User: The residue that stands out at this site is an aspartate on a helix of the target, a PerC family transcriptional regulator from the Klebsiella/Raoultella group; the sequence may be one domain of it. The binder is a nanobody, and both chains are numbered sequentially.
Target sequence: MSRSAKRPPLVAVTPAAMEIEQRAIARENKGQYRLAARLWLECMDAATGEVERARIAIRRDQCIGRGNRLRQGCYAGICATSGVIYD
Starting nanobody sequence: QVQLVESGGRLVQTGGSLRLSCAASGDTFRILGMGWFRQAPGKEREFVAAITWINSRPYYADSVAGRFTISRDNAKNTVALQMNSLKPEDTAIYYCAAAVGLRTGAEFDYWGQGTQVTVSS

Predicted starting complex, target first:
């Protein structure tokens, strides 16, 4: 019996890059956005397709943005659009 | 939904310069990045350049690196492609594209109608 058609959002299609993507997503799920961003950079370097690398670069940009928002203390009702706050 | 409109394509001589522009409208807050693609007659569409939305980081195809510059006008949700040192091989229809959300695969999600660039000798 197969699962439904829904799949995880994957941007890489090069096999080596796909492995790194899974590790980057796992780090994001643990809230480890700085580590995930480094893995996304490695993912981009491993990818062979130019469009693939561009999509990975956009995905990494989103990861960095998520990390920045958490460090800016959005729980306190303050969400700046830029800047980094050391924890 | 996102709508993209390209402009600026025209005939130019080899060695010349040209600036393309792409204006985004609609649900533009969803945009995560924008880029340019091109398609010459009888060839597959190829990637030219992209720029990320949060950090405005540019990314170029090897064939245009050092000659083309992608930039973003934050005030107007507009992306530009400055094309210098143009060659006949750059002749193509240039398409603006936008990436939104977390999509699978290597494709961009929204596309413009295209603008023709012709580089003569």
């Amino acid at each position: 019996m197969s699962r439904s058609a829904k799949r995880p959002p994957l941007v890489a299609v090069t096999p080596a890059a796909m492995e790194i993507e899974q590790r980057a997503i796992a780090r994001e799920n643990k809230g480890q956005y700085r580590l995930a961003a480094r893995l996304w950079l490695e993912c981009m370097d491993a990818a062979t397709g130019e469009v693939e690398r561009a999509r990975i670069a956009i995905r990494r940009d989103q990861c960095i943005g998520r990390g920045n928002r958490l460090r800016q203390g959005c729980y306190a009702g303050i969400c700046a659009t830029s800047g980094v706050i050391y924890d | 939904q996102v709508q993209l409109v390209e402009s600026g394509g025209r005939l130019v001589q080899t060695g010349g310069s040209l600036r393309l522009s792409c204006a985004a409208s609609g649900d533009t807050f969803r945009i995560l990045g924008m880029g340019w693609f091109r398609q010459a007659p009888g060839k597959e569409r190829e990637f030219v350049a992209a720029i990320t939305w949060i950090n405005s980081r540019p990314y170029y195809a090897d064939s245009v690196a050092g000659r083309f510059t992608i930039s973003r006008d934050n005030a107007k949700n507009t992306v530009a492609l400055q094309m210098n040192s143009l060659k006949p091989e750059d002749t193509a229809i240039y398409y603006c594209a936008a990436a939104v959300g977390l999509r699978t695969g290597a494709e961009f999600d929204y596309w413009g109608q295209g603008t023709q660039v012709t580089v003569s000798s």
What does the binder do around that aspartate?

Expert: It surrounds target Asp61 with CDR2. The binder's Thr52 and Asn55 reach it with side-chain hydrogen bonds, and the backbones of Trp53, Ile54 and Asn55 bond to it too. Beside it lies a greasy helix face, target Val51, Ala54 and Ile58, covered by the binder's Phe37, Phe47 and Phe108. In CDR3, the backbone of Gly105 pairs with that of target Leu10, in a loop. All structures here are modelled, and every binding effect is a computed prediction, not a measurement; whether any design really binds is unknown.

User: Start with CDR1. Gly33 sits close to target Ile58 with only slight contact. What does Gly33Val do?

Expert: The modelled interface deteriorates badly, and the baseline stays as it is. The model no longer settles on a trustworthy placement, so there are no new contacts to interpret. Probably there is little room for a side chain where glycine has none.

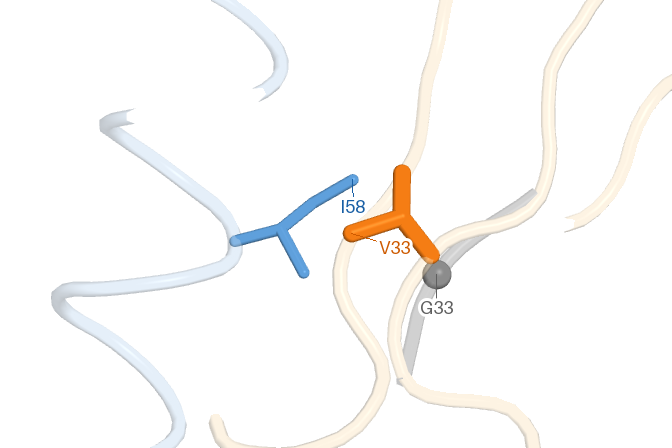
Gly33Val beside target Ile58, with the old side chain in gray, the new one in orange and the target in blue, the variant laid onto the earlier design's pose. Here and below, any dashes link polar atoms that lie close in one sampled model; the text follows the consensus of the predictions, so the two can differ.

User: Next, CDR3. Gly105 makes that backbone pairing with target Leu10. What about Gly105Leu?

Expert: Predicted binding is reduced, so glycine stays. Leu105 lies against target Leu10 and Val11, and the binder's Arg103 now touches target Pro9, but the backbone pairing is gone. The added greasy contact seemingly doesn't repay that loss.

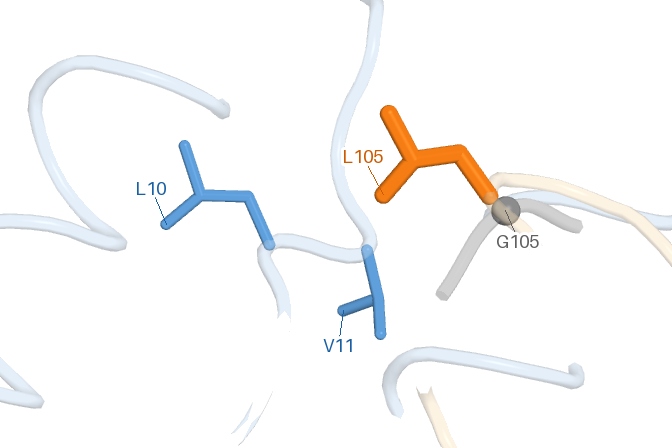
Gly105Leu with target Leu10 and Val11.

User: Phe108 rests on target Val51 and Ile58. Does Phe108Leu serve as well?

Expert: No: the predicted loss is large, and the change is dropped. The variant has no reliable modelled pose, hence no contacts to compare. Leucine is greasy too, but smaller and not aromatic, so it may fill this spot too poorly.

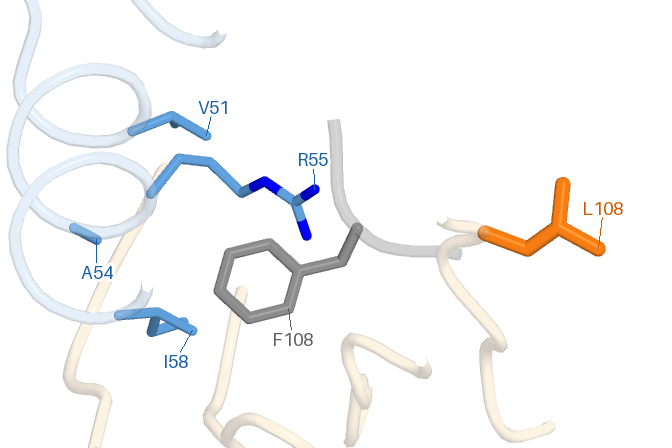
Phe108Leu near target Val51, Ala54, Arg55 and Ile58, the variant laid onto the earlier design's pose.

User: Then go larger at the same place, with Phe108Trp?

Expert: The modelled interface deteriorates here as well, though less severely than with leucine, and Phe108 remains. Trp108 still covers target Ile58 but loses Val51. With both a smaller and a larger residue disfavored, phenylalanine's size looks like the better match.

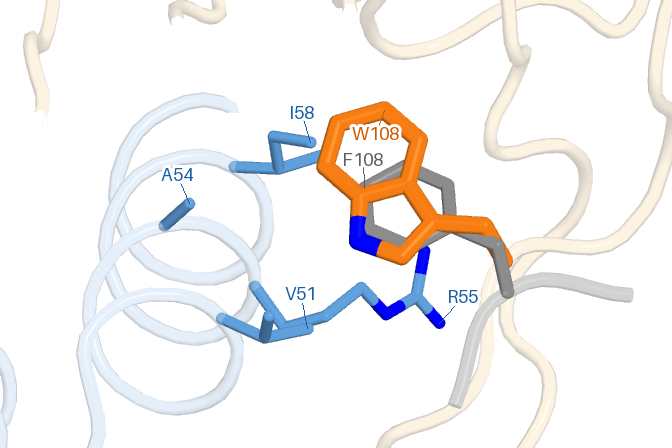
Phe108Trp near target Val51, Ala54, Arg55 and Ile58.

User: Thr104, also in CDR3, leans on target Pro9. What follows from Thr104Ile?

Expert: Reduced predicted binding; the baseline keeps threonine. Ile104 holds no lasting contact with the target, despite being greasier. The lost touch on Pro9 is consistent with the result, but the contacts don't show why isoleucine fails to keep it.

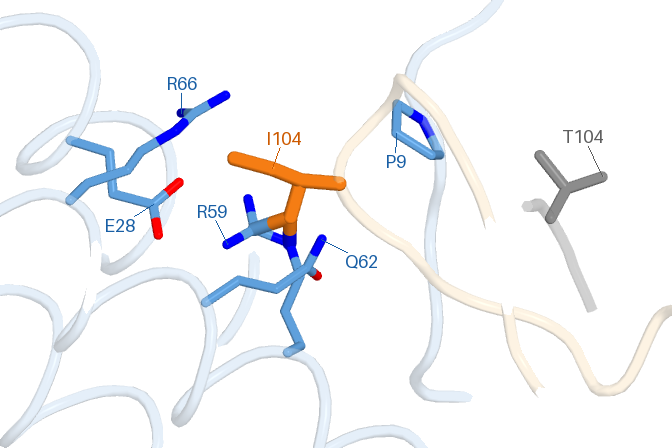
Thr104Ile with target Pro9, Glu28, Arg59, Gln62 and Arg66, the old binder laid onto the new pose.

User: Back to Gly33 and its light contact with target Ile58. Is Gly33Ser, with a small polar side chain, different from valine?

Expert: Not in outcome: predicted binding is again greatly reduced, and glycine is kept. The model finds no dependable pose here either. Since a small polar side chain and a greasy one both fail, the likelier problem is having any side chain there at all.

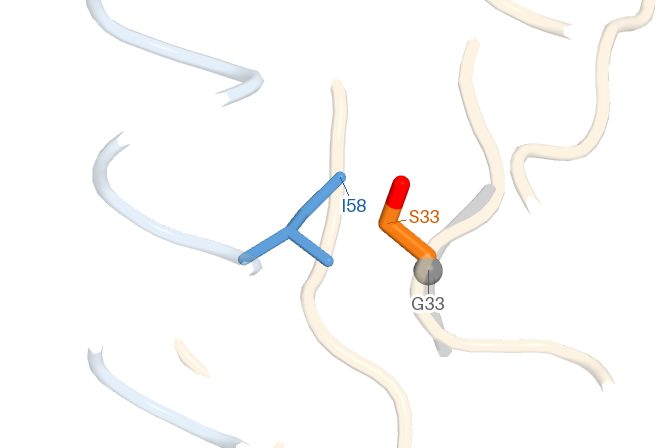
Gly33Ser beside target Ile58, the variant laid onto the earlier design's pose.

User: And serine at 105, where glycine's backbone pairs with target Leu10? That is Gly105Ser.

Expert: The modelled interface deteriorates, so the change isn't carried forward. Ser105 only grazes target Val11 and Arg55, and the pairing with Leu10 disappears, as it did with leucine. Losing that pairing is the plausible common cause.

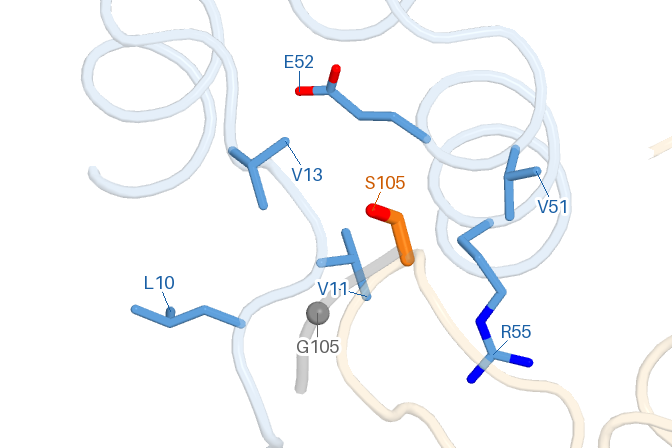
Gly105Ser with target Leu10, Val11, Val13, Val51, Glu52 and Arg55.

User: Gly101, near the start of CDR3, has slight contact with target Arg55. What does Gly101Thr change?

Expert: It reduces predicted binding, and Gly101 stays. Yet several contacts appear: the backbone of Thr101 bonds to Arg55, Leu102 reaches Arg55, and Thr104 touches Leu10 and pairs with its backbone. Against that, Thr52 leaves target Ala57 and Asp62 loses its backbone bond to target Glu50. The contacts alone don't explain why the balance is unfavorable.

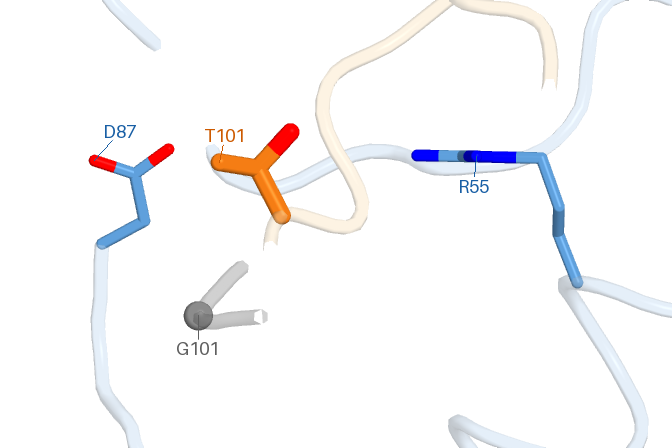
Gly101Thr with target Arg55 and Asp87.

User: Now two changes together, Leu32Tyr in CDR1 and Ile54Val in CDR2. Leu32 lightly touches target Ile58, Asp61 and Gln62; Ile54 lies against Asp61 and bonds to it through its backbone.

Expert: Predicted binding is reduced, and neither change is kept. Tyr32 settles on Gln62, while Val54 retains both of the old contacts with Asp61. Nothing in that explains the drop, and the pair can't be split into a guilty and an innocent half.

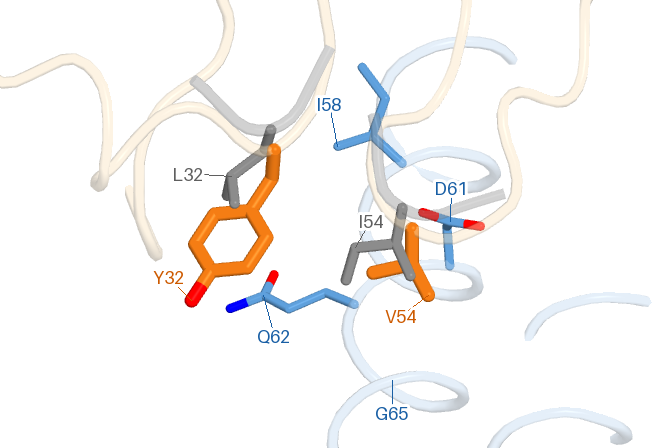
Leu32Tyr and Ile54Val with target Ile58, Asp61, Gln62 and Gly65.

User: Ala50, at the edge of CDR2, only just meets target Ala54. What if it becomes larger, as Ala50Ile?

Expert: The modelled interface improves, and Ile50 joins the baseline. It covers target Ala54 and Ile58, and Leu32 now reaches Ile58 too. In CDR3, the backbones of Arg103 and Thr104 bond to Arg55 and Leu10, while Thr52 leaves Ala57. A larger greasy side chain against a greasy patch is the likely benefit.

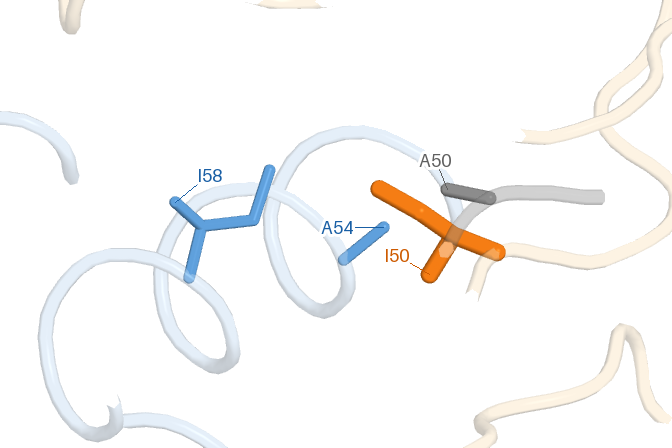
Ala50Ile with target Ala54 and Ile58.

User: With Ile50 in place, Thr104 bonds to the backbone of target Leu10 through both its backbone and its side chain, and Ala106 touches Val51. What do Thr104Gly and Ala106Val do together?

Expert: Predicted binding is improved, and both changes are carried forward. The whole pose shifts. Gly104 bonds through its backbone to target Arg59; Val106 spreads over Val11, Arg55, Ile58 and Arg59, with a backbone bond to Arg55. Glu107 gains a salt bridge with Arg55, while Leu102 leaves Ile58 and Arg59 and Gly101 loses its backbone bond to Arg55. Valine's extra greasy surface may help, but the two changes' shares can't be separated.

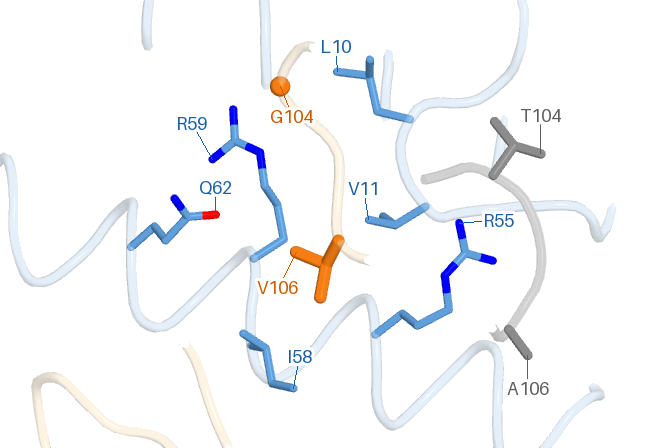
Thr104Gly and Ala106Val with target Leu10, Val11, Arg55, Ile58, Arg59 and Gln62, the old binder laid onto the new pose.

User: On this baseline, Ile54 touches target Asp61 and Gln62, and its backbone bonds to Asp61. How does Ile54Leu compare?

Expert: Predicted binding is unchanged, so the baseline keeps isoleucine. Leu54 holds the backbone bond and the contact with Gln62, but no longer lies against Asp61. The two side chains are alike in size and greasiness, which fits the even result.

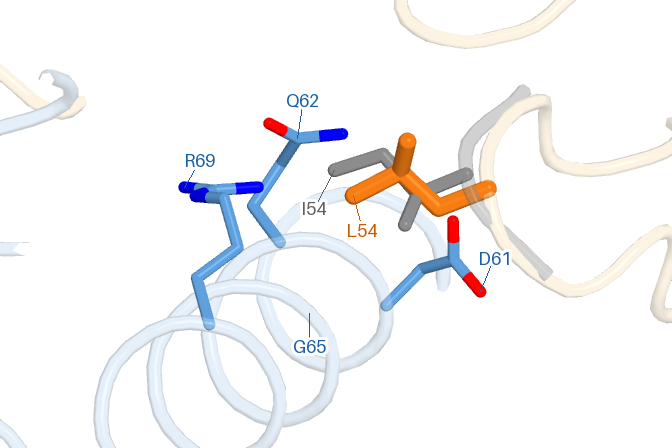
Ile54Leu with target Asp61, Gln62, Gly65 and Arg69.

User: Trp53 now has only marginal contact with target Asp61. What about a negative charge there, Trp53Glu?

Expert: It makes no real difference to the modelled interface, and Trp53 stays. Glu53 has the same marginal contact with Asp61. Two negative charges might be expected to repel, but so light a contact probably limits the cost, just as it limits what tryptophan contributes.

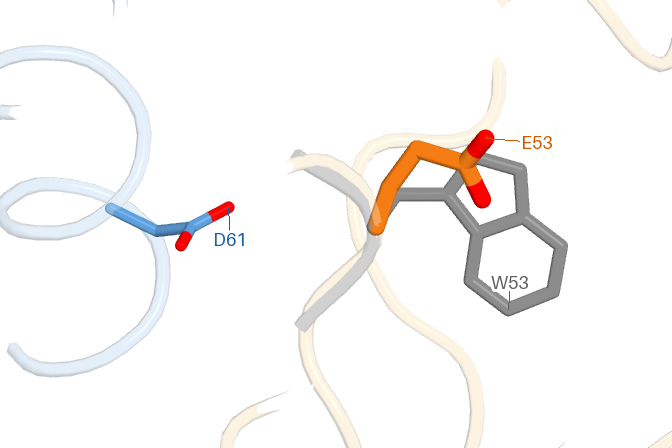
Trp53Glu with target Asp61.

User: Asn55 is far more engaged: it lies against target Asp61 and bonds to it through both side chain and backbone. What does Asn55Pro do?

Expert: The modelled interface deteriorates sharply, and asparagine is retained. Pro55 touches Asp61 and Ile64, but both hydrogen bonds are gone. Ile54 also loses its contacts with Asp61, and Tyr59 leaves Met44. Even a new salt bridge between Arg57 and Asp61 doesn't compensate. Proline's nonpolar side chain can't replace asparagine's hydrogen bond, a likely part of the loss.

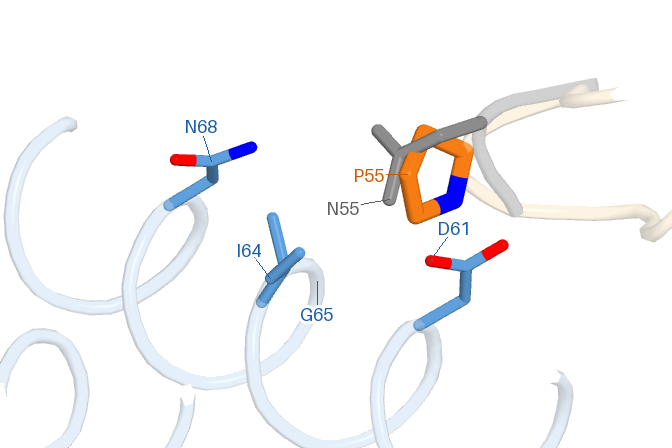
Asn55Pro with target Asp61, Ile64, Gly65 and Asn68.

User: Would proline suit position 50, where Ile50 covers target Ala54 and Ile58? The change is Ile50Pro.

Expert: Predicted binding is much reduced, so Ile50 stays. Pro50 still meets Ala54 but not Ile58. Nearby, Asn55 no longer lies against Asp61 and Val106 leaves Arg55, though Trp53 gains a backbone bond to Asp61. Proline is smaller and stiffer than isoleucine, which probably makes it a poorer filler here.

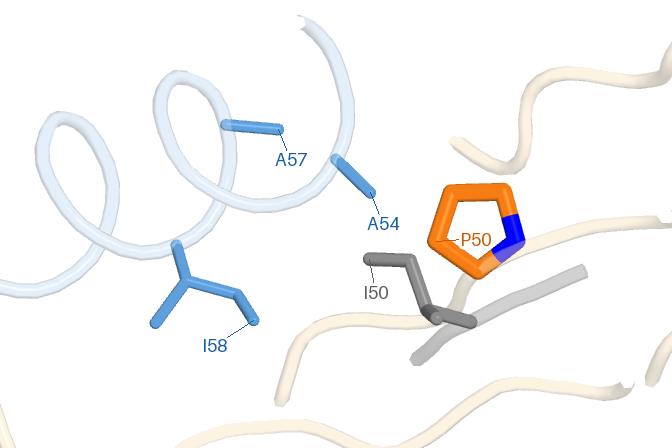
Ile50Pro with target Ala54, Ala57 and Ile58.

User: Since the pose shifted, Gly105 has only light contact with target Leu10 and Val11. How does Gly105Ser fare on this baseline?

Expert: Predicted binding holds level, and glycine remains. Ser105 forms a side-chain hydrogen bond to the backbone of Leu10. Unlike in the starting design, glycine has no backbone pairing here to lose, which may be why serine is tolerated.

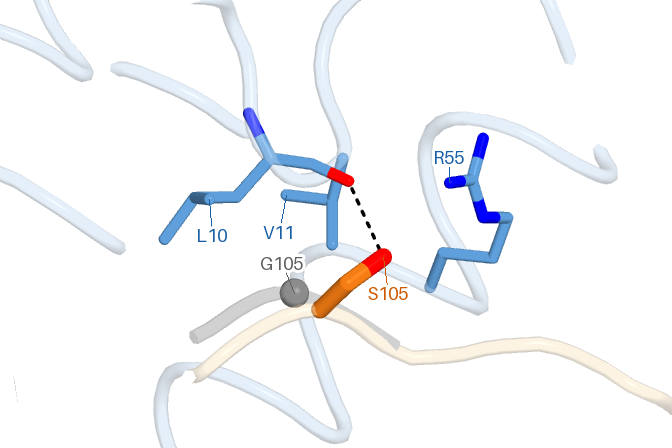
Gly105Ser with target Leu10, Val11 and Arg55.

User: Another pair: Arg57Gly in CDR2 and Gly104Pro in CDR3. Arg57 sits near the like-charged target Arg60, and Gly104 bonds through its backbone to Arg59.

Expert: Together they cause a large drop in predicted binding, and neither is adopted. Gly57 makes no lasting contact. Pro104 only brushes Leu10, without the bond to Arg59, and Asn55 no longer lies against Asp61. The lost bond is a plausible factor, but the variant doesn't show which change does the harm.

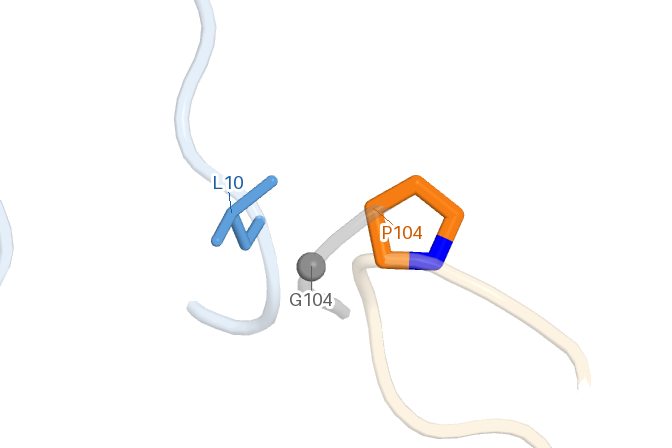
Gly104Pro with target Leu10.

User: Thr52 touches target Ile58 and Asp61 and has a side-chain hydrogen bond to Asp61. Wouldn't a positive charge do more, as in Thr52Arg?

Expert: The prediction says otherwise: the modelled interface deteriorates greatly, and threonine stays. Arg52 does form a salt bridge with Asp61 and touches Ala57, Ile58 and Asp61. But Ile54 and Asn55 lose their backbone bonds to Asp61, and Asn55 no longer lies against it. The much larger side chain probably disturbs an arrangement that compact threonine allows.

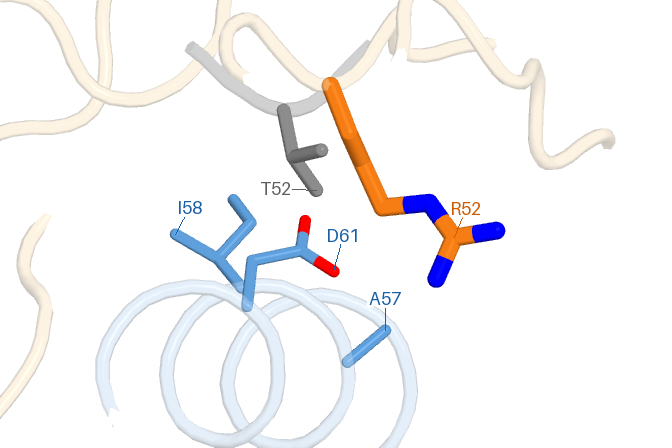
Thr52Arg with target Ala57, Ile58 and Asp61.

User: And a positive charge next door, where Trp53 has its marginal contact with Asp61? That is Trp53Arg.

Expert: The modelled interface improves, and Arg53 enters the baseline. Its backbone bonds to Asp61, while Asn55 gives up some contact there but keeps its hydrogen bonds. A positive charge near an aspartate is favorable in principle, but no salt bridge is seen, and glutamate's neutral result here cautions against crediting charge alone.

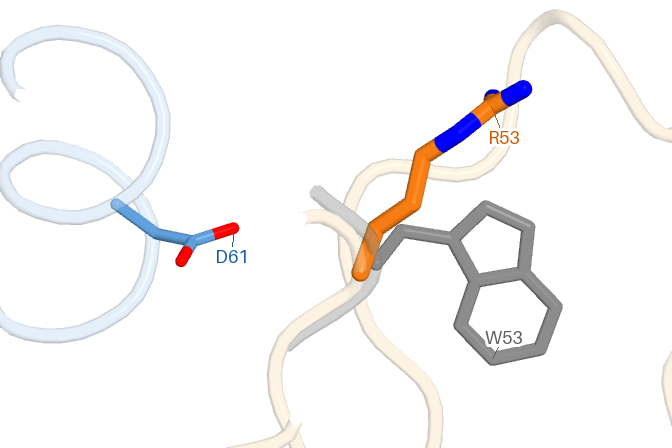
Trp53Arg with target Asp61.

User: Which design stands as the overall best, and what does it carry?

Expert: The one with Ala50Ile, Trp53Arg, Thr104Gly and Ala106Val. Its predicted binding is far better than the starting design's, and its modelled interface is a confident one.
Final nanobody sequence: QVQLVESGGRLVQTGGSLRLSCAASGDTFRILGMGWFRQAPGKEREFVAIITRINSRPYYADSVAGRFTISRDNAKNTVALQMNSLKPEDTAIYYCAAAVGLRGGVEFDYWGQGTQVTVSS

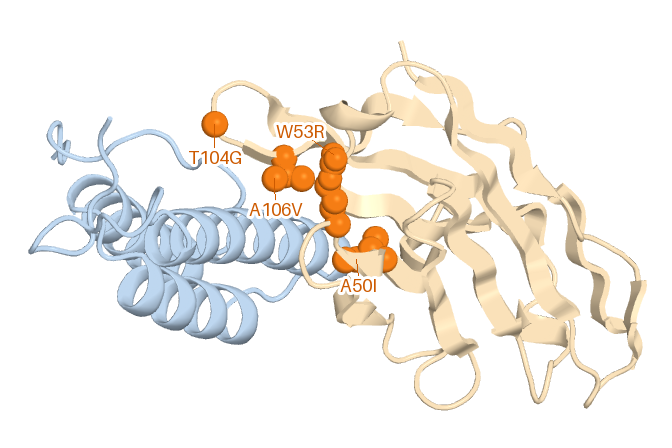
The whole final complex, target in pale blue and nanobody in pale orange, with the side chains that differ from the start as orange spheres.

User: So what does this target want from a binder?

Expert: The predictions favor a CDR2 that holds target Asp61 with compact polar side chains and its own backbone. Thr52 and Asn55 fill that role; arginine at 52 and proline at 55 are strongly disfavored, even though each variant gains a salt bridge to Asp61. Position 53 is more forgiving: arginine is preferred, with tryptophan and glutamate level behind it. At 54, isoleucine and leucine are equivalent, while valine was tried only alongside Tyr32.

Against the greasy face around Ala54 and Ile58, the predictions favor a well-sized nonpolar side chain: isoleucine at 50 rather than alanine or proline, and phenylalanine at 108 rather than leucine or tryptophan. Phe37 and Phe47 also cover this face, but were never varied. Position 33 should stay glycine, as both side chains tried there are heavily penalized.

In CDR3, Gly104 and Val106 are favored as a pair, beside Glu107's salt bridge with Arg55; their separate merits are unknown. Isoleucine at 104 is disfavored in the starting design, and proline there fails in company with Gly57. Gly101 is preferred over threonine. Position 105 depends on the pose: leucine and serine both cost the starting design its pairing with Leu10, yet serine is tolerated after the shift. The broader lesson is to judge a new contact by what the neighboring residues lose in making it.